The target is a glutaredoxin family protein from Acidobacteriota.

Target sequence: MLHLTLYSRPGCHLCDDMKAAVTEVAETVPLQVQEIDISTDADLERRYGLEIPVLLVEGKKAAKYRVSVEDLRRILIGRT

Starting binder sequence: SNRNYDLIEQVREAYQKAMEYLEEDGGKEEAKQEYEKFKSIISQMSEADAAFYADKLEELKALLQ

The predicted pose of the binder on its target:
């Protein structure tokens, strides 16, 4: 079971796209996903506001902005 | 309100596109165009809000030298 963290915010089109990619990969790869809305926390907005969406895998940055379903599968399976 | 929300999305998009073009071979001209959008969007903000982006503005300017 891989633990993923997705930093995002409402109204972020790329965040919606990355969530969709994560959801699709989760159908075939055991994932536990924590989504964090940075708009609720000033420190998170400062750290991630221009970088979202940011995806962490086991606490390490694995992708930002965009990731295809194909690339996400490669990241998750090839990095175990 | 909803207009400020649109500026926040627009400023993020311009920044991210600029950074992505800088990673591409031959993308510097497109990155300069996105940098100009980034500056323009920031200029529509209050002075306090614009200051929040000052470090990133200088970072992009330096990368485009």
């Amino acid at each position: 079971m891989l633990h993923l963290t997705l930093y995002s915010r409402p109204g972020c089109h790329l965040c919606d796209d990355m969530k969709a990619a994560v959801t699709e990969v989760a159908e075939t790869v055991p994932l536990q996903v924590q989504e964090i809305d940075i708009s609720t926390d000033a420190d998170l907005e400062r750290r991630y506001g221009l970088e979202i969406p940011v995806l962490l895998v086991e606490g390490k940055k694995a992708a930002k902005y965009r990731v295809s379903v194909e690339d996400l599968r490669r990241i998750l399976i090839g990095r175990t | 309100s909803n207009r400020n929300y649109d500026l926040i999305e627009q400023v993020r998009e311009a920044y991210q596109k600029a950074m992505e073009y800088l990673e591409e071979d031959g993308g510097k001209e497109e990155a300069k165009q996105e940098y100009e959008k980034f500056k323009s969007i920031i200029s529509q903000m209050s002075e306090a809000d614009a200051a929040f982006y000052a470090d990133k503005l200088e970072e992009l300017k330096a990368l485009l030298q």

Both the structures and the verdicts on binding described here were computed, not measured in a laboratory.

The first step combined E9Q/Q16L, and its predicted affinity was far lower than that of the parent sequence, which was kept. Both residues sat on the binder's helix 1. In the parent, E9 packed on the target's C12 and its side chain hydrogen bonded to the backbone of H13; Q16 reached the backbone of the target's L50 and I52 and packed on Y65. The model could not place the variant reliably, so its new contacts are unknown. Leucine's side chain cannot form hydrogen bonds, which may have contributed, but the two changes were not separated.

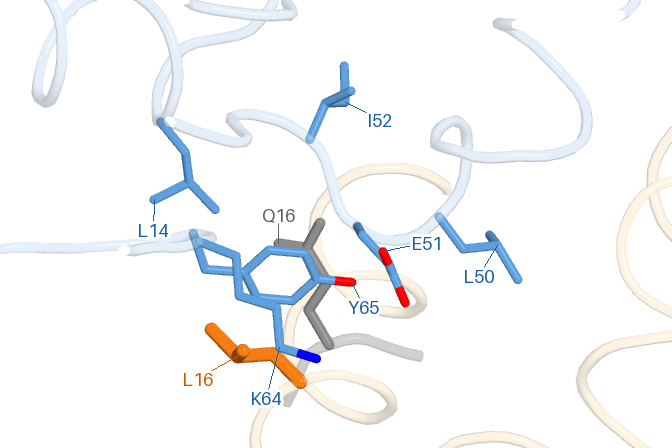
Close-up of the binder change Q16L, with the old side chain gray, the new one orange and the target's L14, L50, E51, I52, K64 and Y65 blue. These views use one predicted model apiece and draw its polar contacts as dashes; the text goes by what most predictions agree on, which may be fewer bonds.

Y15D/Y53F, tried on the same parent, was predicted to be harmful. Y15, on helix 1, had packed on the target's L50 and hydrogen bonded with E51, while Y53, on helix 3, had also packed on L50. No trustworthy arrangement emerged for the variant. A likely factor is that aspartate gave up the aromatic surface that Y15 had laid against L50, though Y53F cannot be cleared of blame.

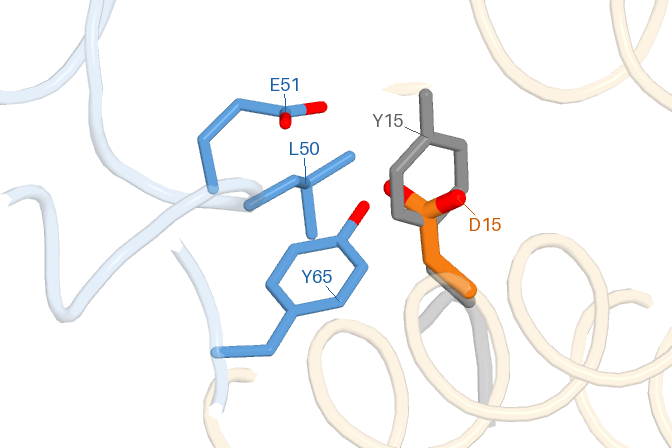
Close-up of the binder change Y15D, laid onto the earlier design's pose, beside the target's L50, E51 and Y65.

With Y5F/Y53H, the calculation strongly disfavored the variant, and the parent sequence remained the starting design. Y5, near the start of helix 1, had made only slight contact with the target's R9 and P10. Y53 had packed on the target's L50. The model gave no dependable picture of either replacement. Histidine is more polar than tyrosine and may have suited the greasy L50 less well, but this is only an inference from a paired change.

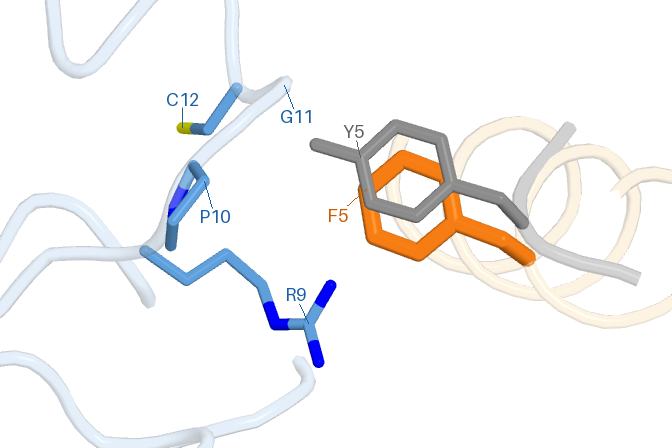
Close-up of the binder change Y5F, laid onto the earlier design's pose, beside the target's R9, P10, G11 and C12.

Y5R/M19D was predicted to be advantageous, and both changes were carried forward. M19, on helix 1, had scarcely met the target's Y65. In its place, D19 formed a salt bridge with the target's K64 and both hydrogen bonded with and packed on Y65, although it also lay near the like-charged E51. R5 made no lasting contact. The binder shifted on the target: E9 lost its hydrogen bond to the backbone of H13, and R12 left C12 and I52 for R9. The opposite charges of D19 and K64 probably helped, but R5 was never tested apart from D19.

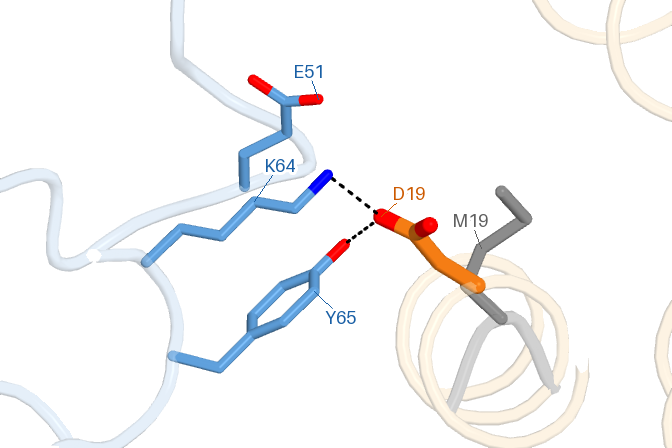
Close-up of the binder change M19D beside the target's E51, K64 and Y65.

On this new parent sequence, Q16W/F52E had a far lower predicted affinity and was not kept. Q16 had packed on the target's Y65, and F52, on helix 3, on the target's R46. The variant's contacts could not be modelled with confidence. Tryptophan is much bulkier than glutamine and may have been hard to fit at position 16. The contacts do not show why glutamate, whose charge is opposite to that of R46, failed to compensate.

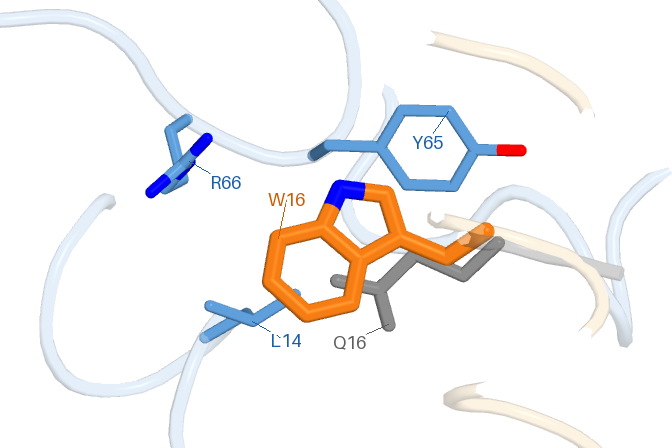
Close-up of the binder change Q16W beside the target's L14, Y65 and R66.

Y15W/F52I was predicted to be tolerated, with affinity about level with the parent sequence, which was retained. W15 still packed on the target's L50 and gained a hydrogen bond with Y65. I52 kept the contact with the target's R46 that F52 had made. The binder's R12 no longer lay against the target's R9. The likely reason for the near-equal result is that both replacements preserved nonpolar surface where it was already in use.

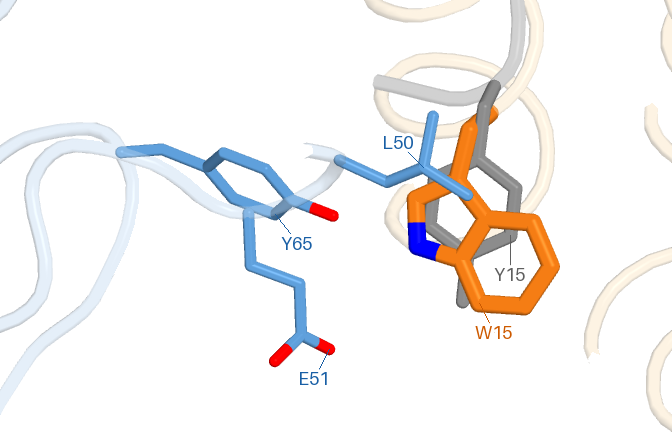
Close-up of the binder change Y15W beside the target's L50, E51 and Y65.

I8K/F52L was favored by the calculation, and the pair joined the parent sequence. I8, on helix 1, had made no lasting contact with the target; K8 formed a salt bridge with the target's E45. F52 had packed only on the target's R46, whereas L52 covered both E45 and R46. Elsewhere, R12 exchanged its contact with the target's R9 for one with I52. The new pairing of opposite charges at K8 is a plausible source of the gain, but L52 may have shared in it.

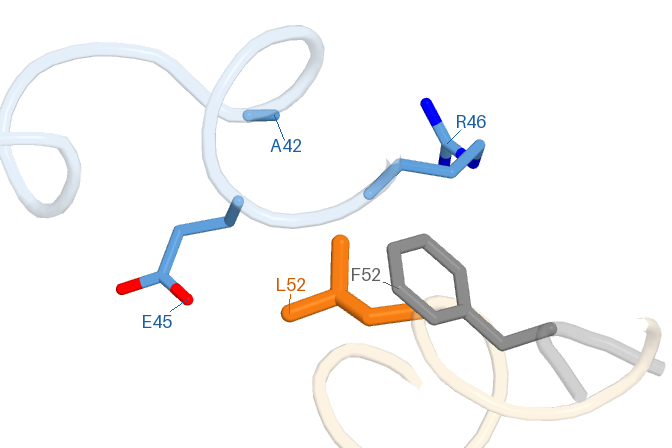
Close-up of the binder change F52L beside the target's A42, E45 and R46.

Next came V11I/R12Y/Q16I/E20V, all on helix 1, and predicted affinity was far lower. I11 touched the target's L50 only lightly, where V11 had packed on it. Y12 kept its contacts with the target's L50 and I52 and gained a hydrogen bond to the backbone of I52, but lost L14. I16 held on to Y65 and also lost L14. V20 could not reproduce the salt bridge between E20 and the target's R66, because valine carries no charge. That loss may have mattered, yet four changes were made at once and the salt bridge from K8 to E45 disappeared too. The parent sequence stood.

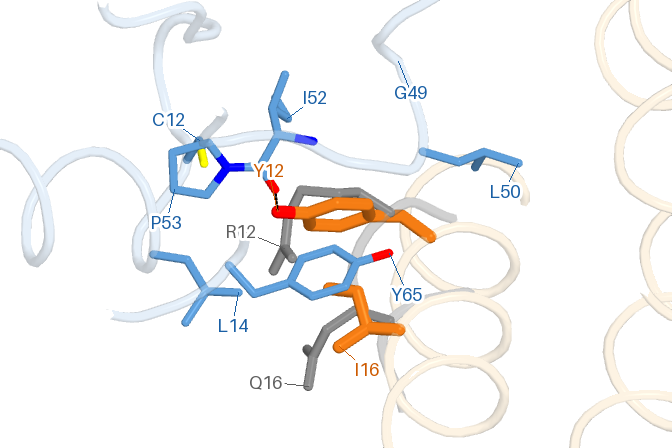
Close-up of the binder changes R12Y and Q16I beside the target's C12, L14, G49, L50, I52, P53 and Y65.

E9L/E20L was predicted to be severely damaging, so neither change was adopted. E9 had packed on the target's G11, C12 and H13 and hydrogen bonded to the backbone of H13; L9 kept no lasting contact. L20 still packed on the target's Y65 but lost the salt bridge with R66. Q16 gained hydrogen bonds to the backbone of L50 and I52, evidently without making up the deficit. Swapping two charged side chains for uncharged ones probably cost more than it returned, though the share of each is unknown.

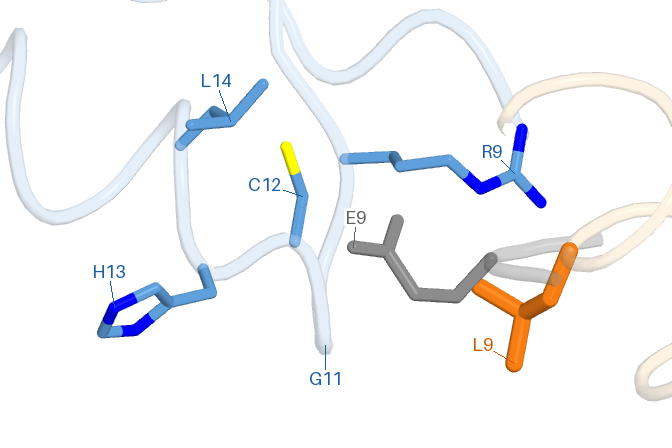
Close-up of the binder change E9L beside the target's R9, G11, C12, H13 and L14.

Q16M/Y35F/L57H/Q65F was predicted to be helpful, and all four changes entered the parent sequence. Only position 16 met the target directly: M16 kept the contacts of Q16 with L14 and Y65 and added R66. Positions 35, 57 and 65 had no steady target contact before or after. Elsewhere, L52 reached the target's A42, Y53 hydrogen bonded with E45, and K56 formed a salt bridge with E51. Methionine's long nonpolar side chain plausibly suited its neighbors, but the other three changes may have acted through the binder itself.

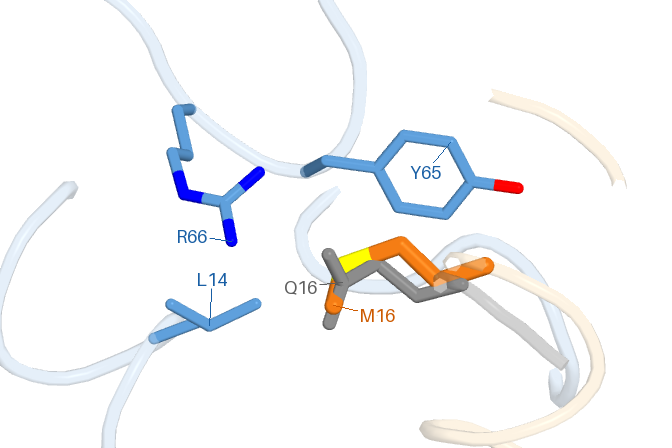
Close-up of the binder change Q16M beside the target's L14, Y65 and R66.

R12F/Y15L/M16W/E20S brought a far lower predicted affinity, and the parent sequence was unchanged. R12 had packed on the target's L50 and I52, Y15 on L50, and M16 on L14, Y65 and R66, while E20 had held a salt bridge with R66. The model offered no reliable placement for the replacements. Serine has no charge with which to hold R66, one possible reason among several in so broad a variant.

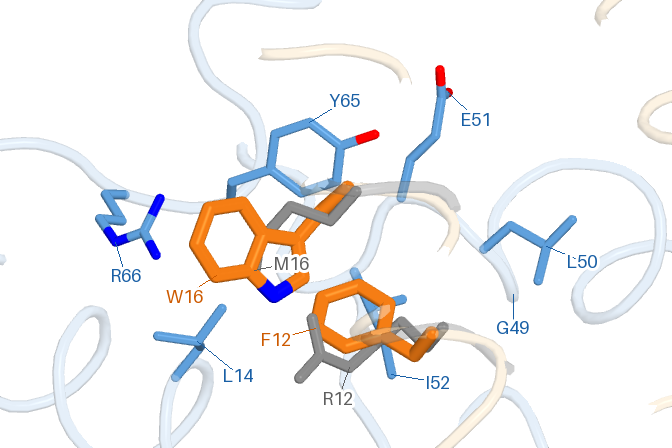
Close-up of the binder changes R12F and M16W, laid onto the earlier design's pose, beside the target's L14, G49, L50, E51, I52, Y65 and R66.

K8E/Y15K was strongly disfavored by the calculation and went no further. E8 lost the salt bridge that K8 had made with the target's E45, as expected when a charge is reversed beside an acidic residue. K15 gained a salt bridge with the target's E51 and a hydrogen bond with Y65, but left L50 and lay near the like-charged K64. On helix 3, L52 lost the target's A42 and E45, and Y53 lost its hydrogen bond with E45. The relative cost of the two changes remains open.

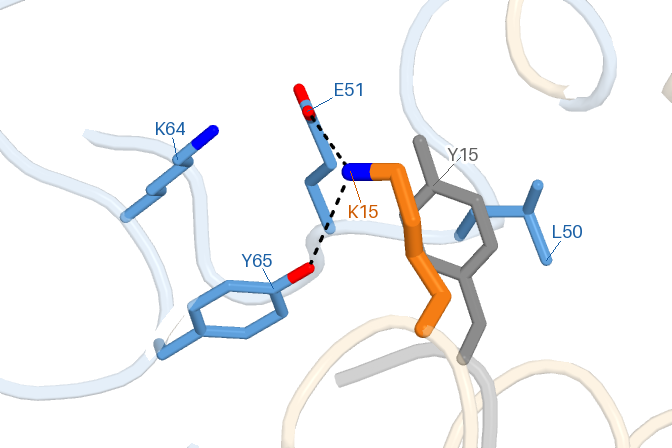
Close-up of the binder change Y15K beside the target's L50, E51, K64 and Y65.

R5H/E9L/M16D/E20S was predicted to be highly damaging, and the parent sequence was kept. R5 and E9 had made only light contact, R5 with the target's P10 and E9 with R9, G11, C12 and H13. M16 and E20 had been more firmly engaged, with L14, Y65 and R66 between them. The variant could not be placed with confidence. D16 put a charge where a nonpolar side chain had faced L14, which may have hurt, but the four effects cannot be separated.

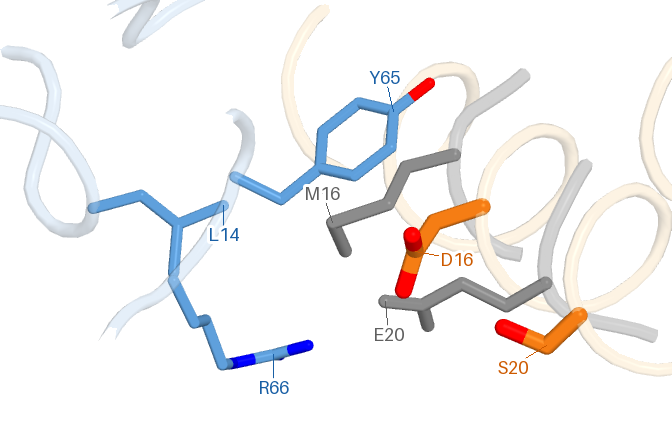
Close-up of the binder changes M16D and E20S beside the target's L14, Y65 and R66.

L52V/Y53I, both on helix 3, had a far lower predicted affinity than the parent sequence and was dropped. L52 had packed on the target's A42, E45 and R46; V52 only grazed E45 and R46. I53 still packed on the target's L50 but could not replace the hydrogen bond between Y53 and E45. On helix 1, K8 lost its salt bridge with E45, V11 its contact with L50, and M16 its contact with R66. Valine's shorter side chain probably explains the thinner contact at position 52.

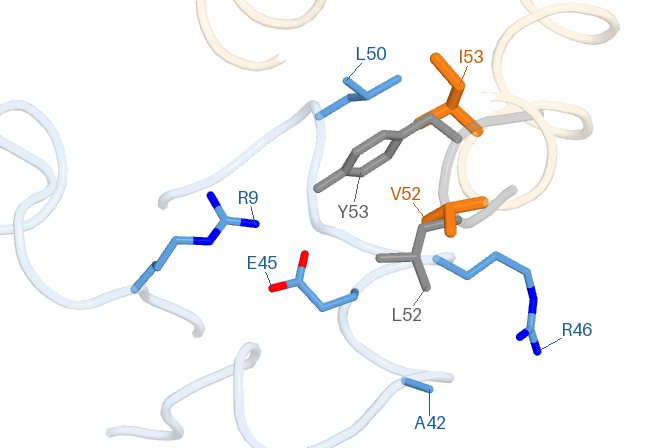
Close-up of the binder changes L52V and Y53I beside the target's R9, A42, E45, R46 and L50.

V11I/K56E was predicted to be strongly harmful, leaving the parent sequence in place. I11 packed on the target's L50 just as V11 had. E56 also stayed against L50, but the salt bridge between K56 and the target's E51 was gone, and so was the hydrogen bond between Y53 and E45. Placing a negative charge near E51 instead of a positive one is the likeliest explanation, though V11I was not tested alone.

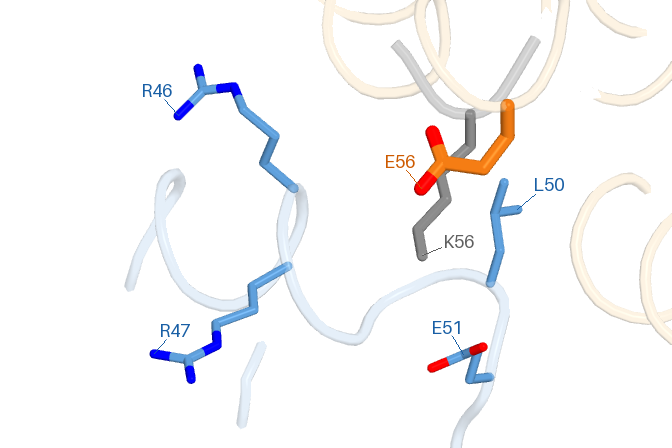
Close-up of the binder change K56E beside the target's R46, R47, L50 and E51.

R5Q/Y15F was predicted to be harmless, with affinity about equal to that of the parent sequence, which was retained. Q5 touched the target's P10 and G11 only lightly, much as R5 had touched P10. F15 kept the contact with L50, and Y53 additionally packed on the target's G49. Phenylalanine differs from tyrosine by the missing hydroxyl, so the aromatic ring probably did most of the work at position 15.

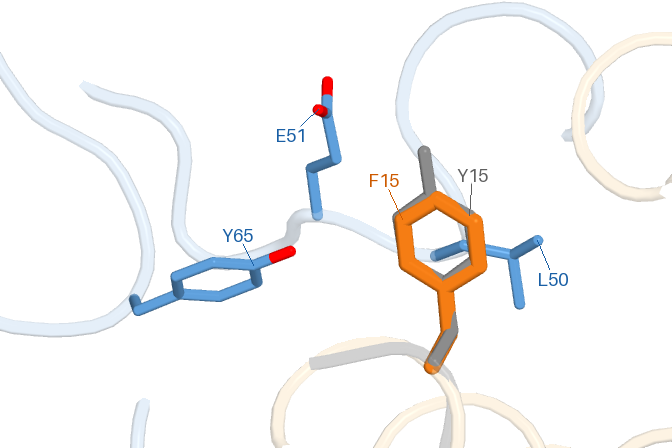
Close-up of the binder change Y15F beside the target's L50, E51 and Y65.

M16I/D19Q led to a far lower predicted affinity and was not carried forward. I16 kept the target's Y65 but lost L14 and R66. Q19 still packed on Y65, without the hydrogen bond that D19 had made there or the salt bridge with K64. R12 gained contact with C12 and a hydrogen bond to the backbone of I52, while V11 lost L50 and L52 lost A42. Glutamine's lack of charge explains the broken salt bridge, but not how much of the decline came from position 16.

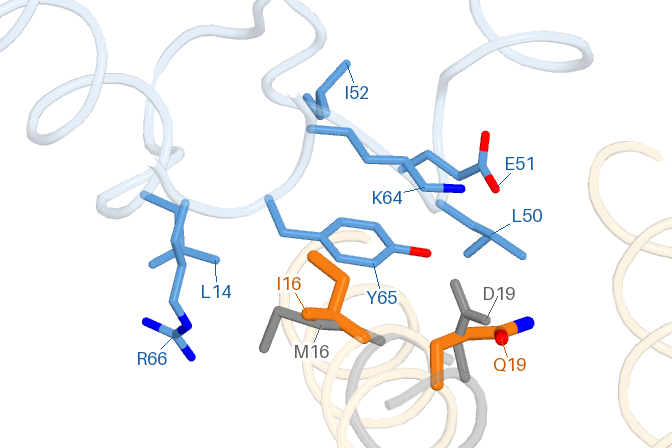
Close-up of the binder changes M16I and D19Q beside the target's L14, L50, E51, I52, K64, Y65 and R66.

V11A/R12N/F38A/E47A was heavily disfavored by the calculation, and the parent sequence stood. A11 only brushed the target's L50, and A38, on helix 2, lost L50 altogether. N12 gained hydrogen bonds to the backbone of L50 and I52 but packed only on I52. E47 had made no lasting contact, and neither did A47. D19, though unchanged, lost its salt bridge with K64 and its hydrogen bond with Y65. Alanine's small size probably left L50 poorly covered, but the combined change hides each contribution.

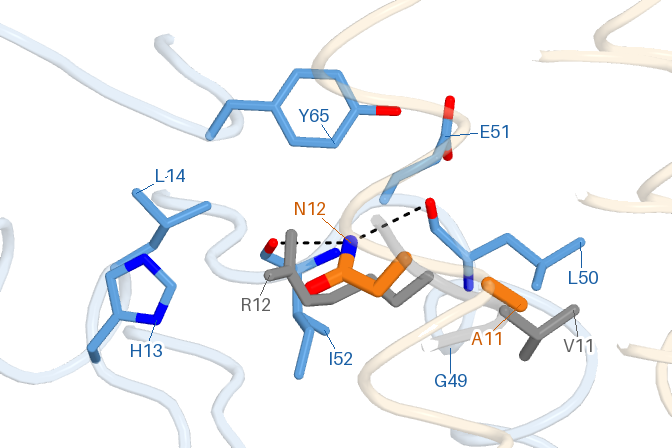
Close-up of the binder changes R12N and V11A beside the target's H13, L14, G49, L50, E51, I52 and Y65.

E20F/Y53K had a far lower predicted affinity, and neither change was accepted. E20 had held a salt bridge with the target's R66; Y53 had hydrogen bonded with E45 and packed on L50. The variant's own contacts could not be modelled dependably. Phenylalanine has no charge to pair with R66, which may account for part of the drop, with the effect of Y53K unresolved.

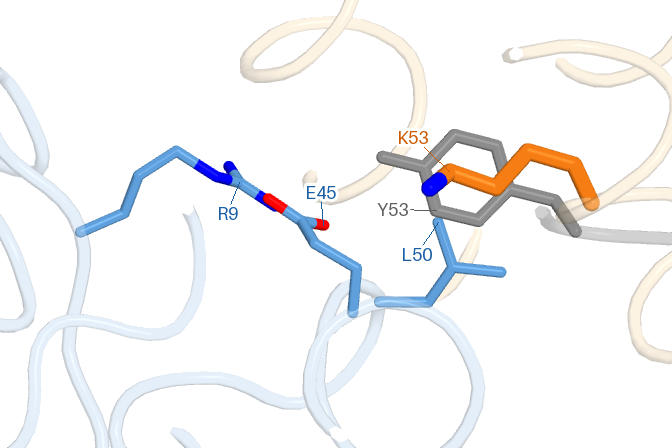
Close-up of the binder change Y53K, laid onto the earlier design's pose, beside the target's R9, E45 and L50.

The best design overall was therefore the parent sequence that already carried Y5R/M19D, I8K/F52L and Q16M/Y35F/L57H/Q65F. Its predicted affinity was far higher than that of the starting binder, and its interface was modelled with confidence.

Final binder sequence: SNRNRDLKEQVREAYMKADEYLEEDGGKEEAKQEFEKFKSIISQMSEADAALYADKHEELKALLF

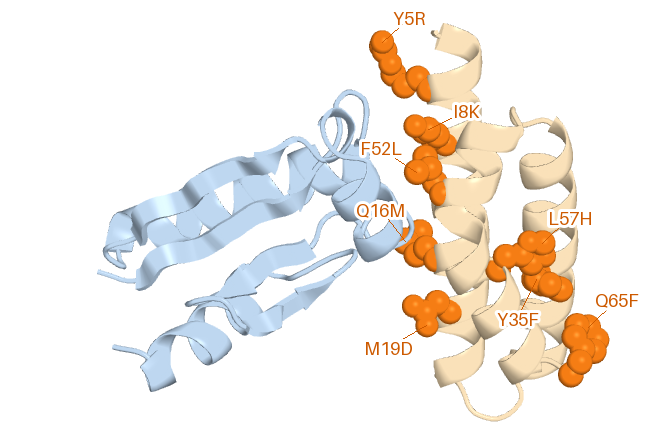
The whole final complex, with the target pale blue, the binder pale orange and the side chains that differ from the start shown as orange spheres.

The predictions favor a binder that covers the target's L50 with nonpolar surface and meets the charges around it with opposite ones. V11, R12, Y15, F38, Y53 and K56 all packed on L50 in the final model. Position 15 gave the clearest lesson: tyrosine, tryptophan and phenylalanine were all compatible with good predicted affinity, whereas aspartate, leucine and lysine appeared only in losing combinations. Tyrosine is the safer choice at position 53, and large side chains are safer at 11, 12 and 38, though every alternative there was tested alongside other changes.

Charge matching is the second theme. The predictions favor lysine at 8 facing the target's E45, aspartate at 19 facing K64, glutamate at 20 facing R66 and lysine at 56 facing E51. Reversing the charge at 8 or 56, or removing it at 19 or 20, always accompanied a large predicted loss, but never as a single change. E9 also deserves caution: its contacts weakened as the design improved, yet every variant that replaced it fared far worse.

At position 16, methionine suited L14, Y65 and R66 best among the side chains tried; leucine, isoleucine, tryptophan and aspartate all came in losing combinations. At position 52, leucine was part of a gain and isoleucine was tolerated, while valine and glutamate came with large losses. Position 5 is more permissive, since arginine and glutamine scored alike with only light contact. Overall, the predictions advise against shrinking the side chains over L50, placing like charges together, or trading an established salt bridge for a new contact elsewhere.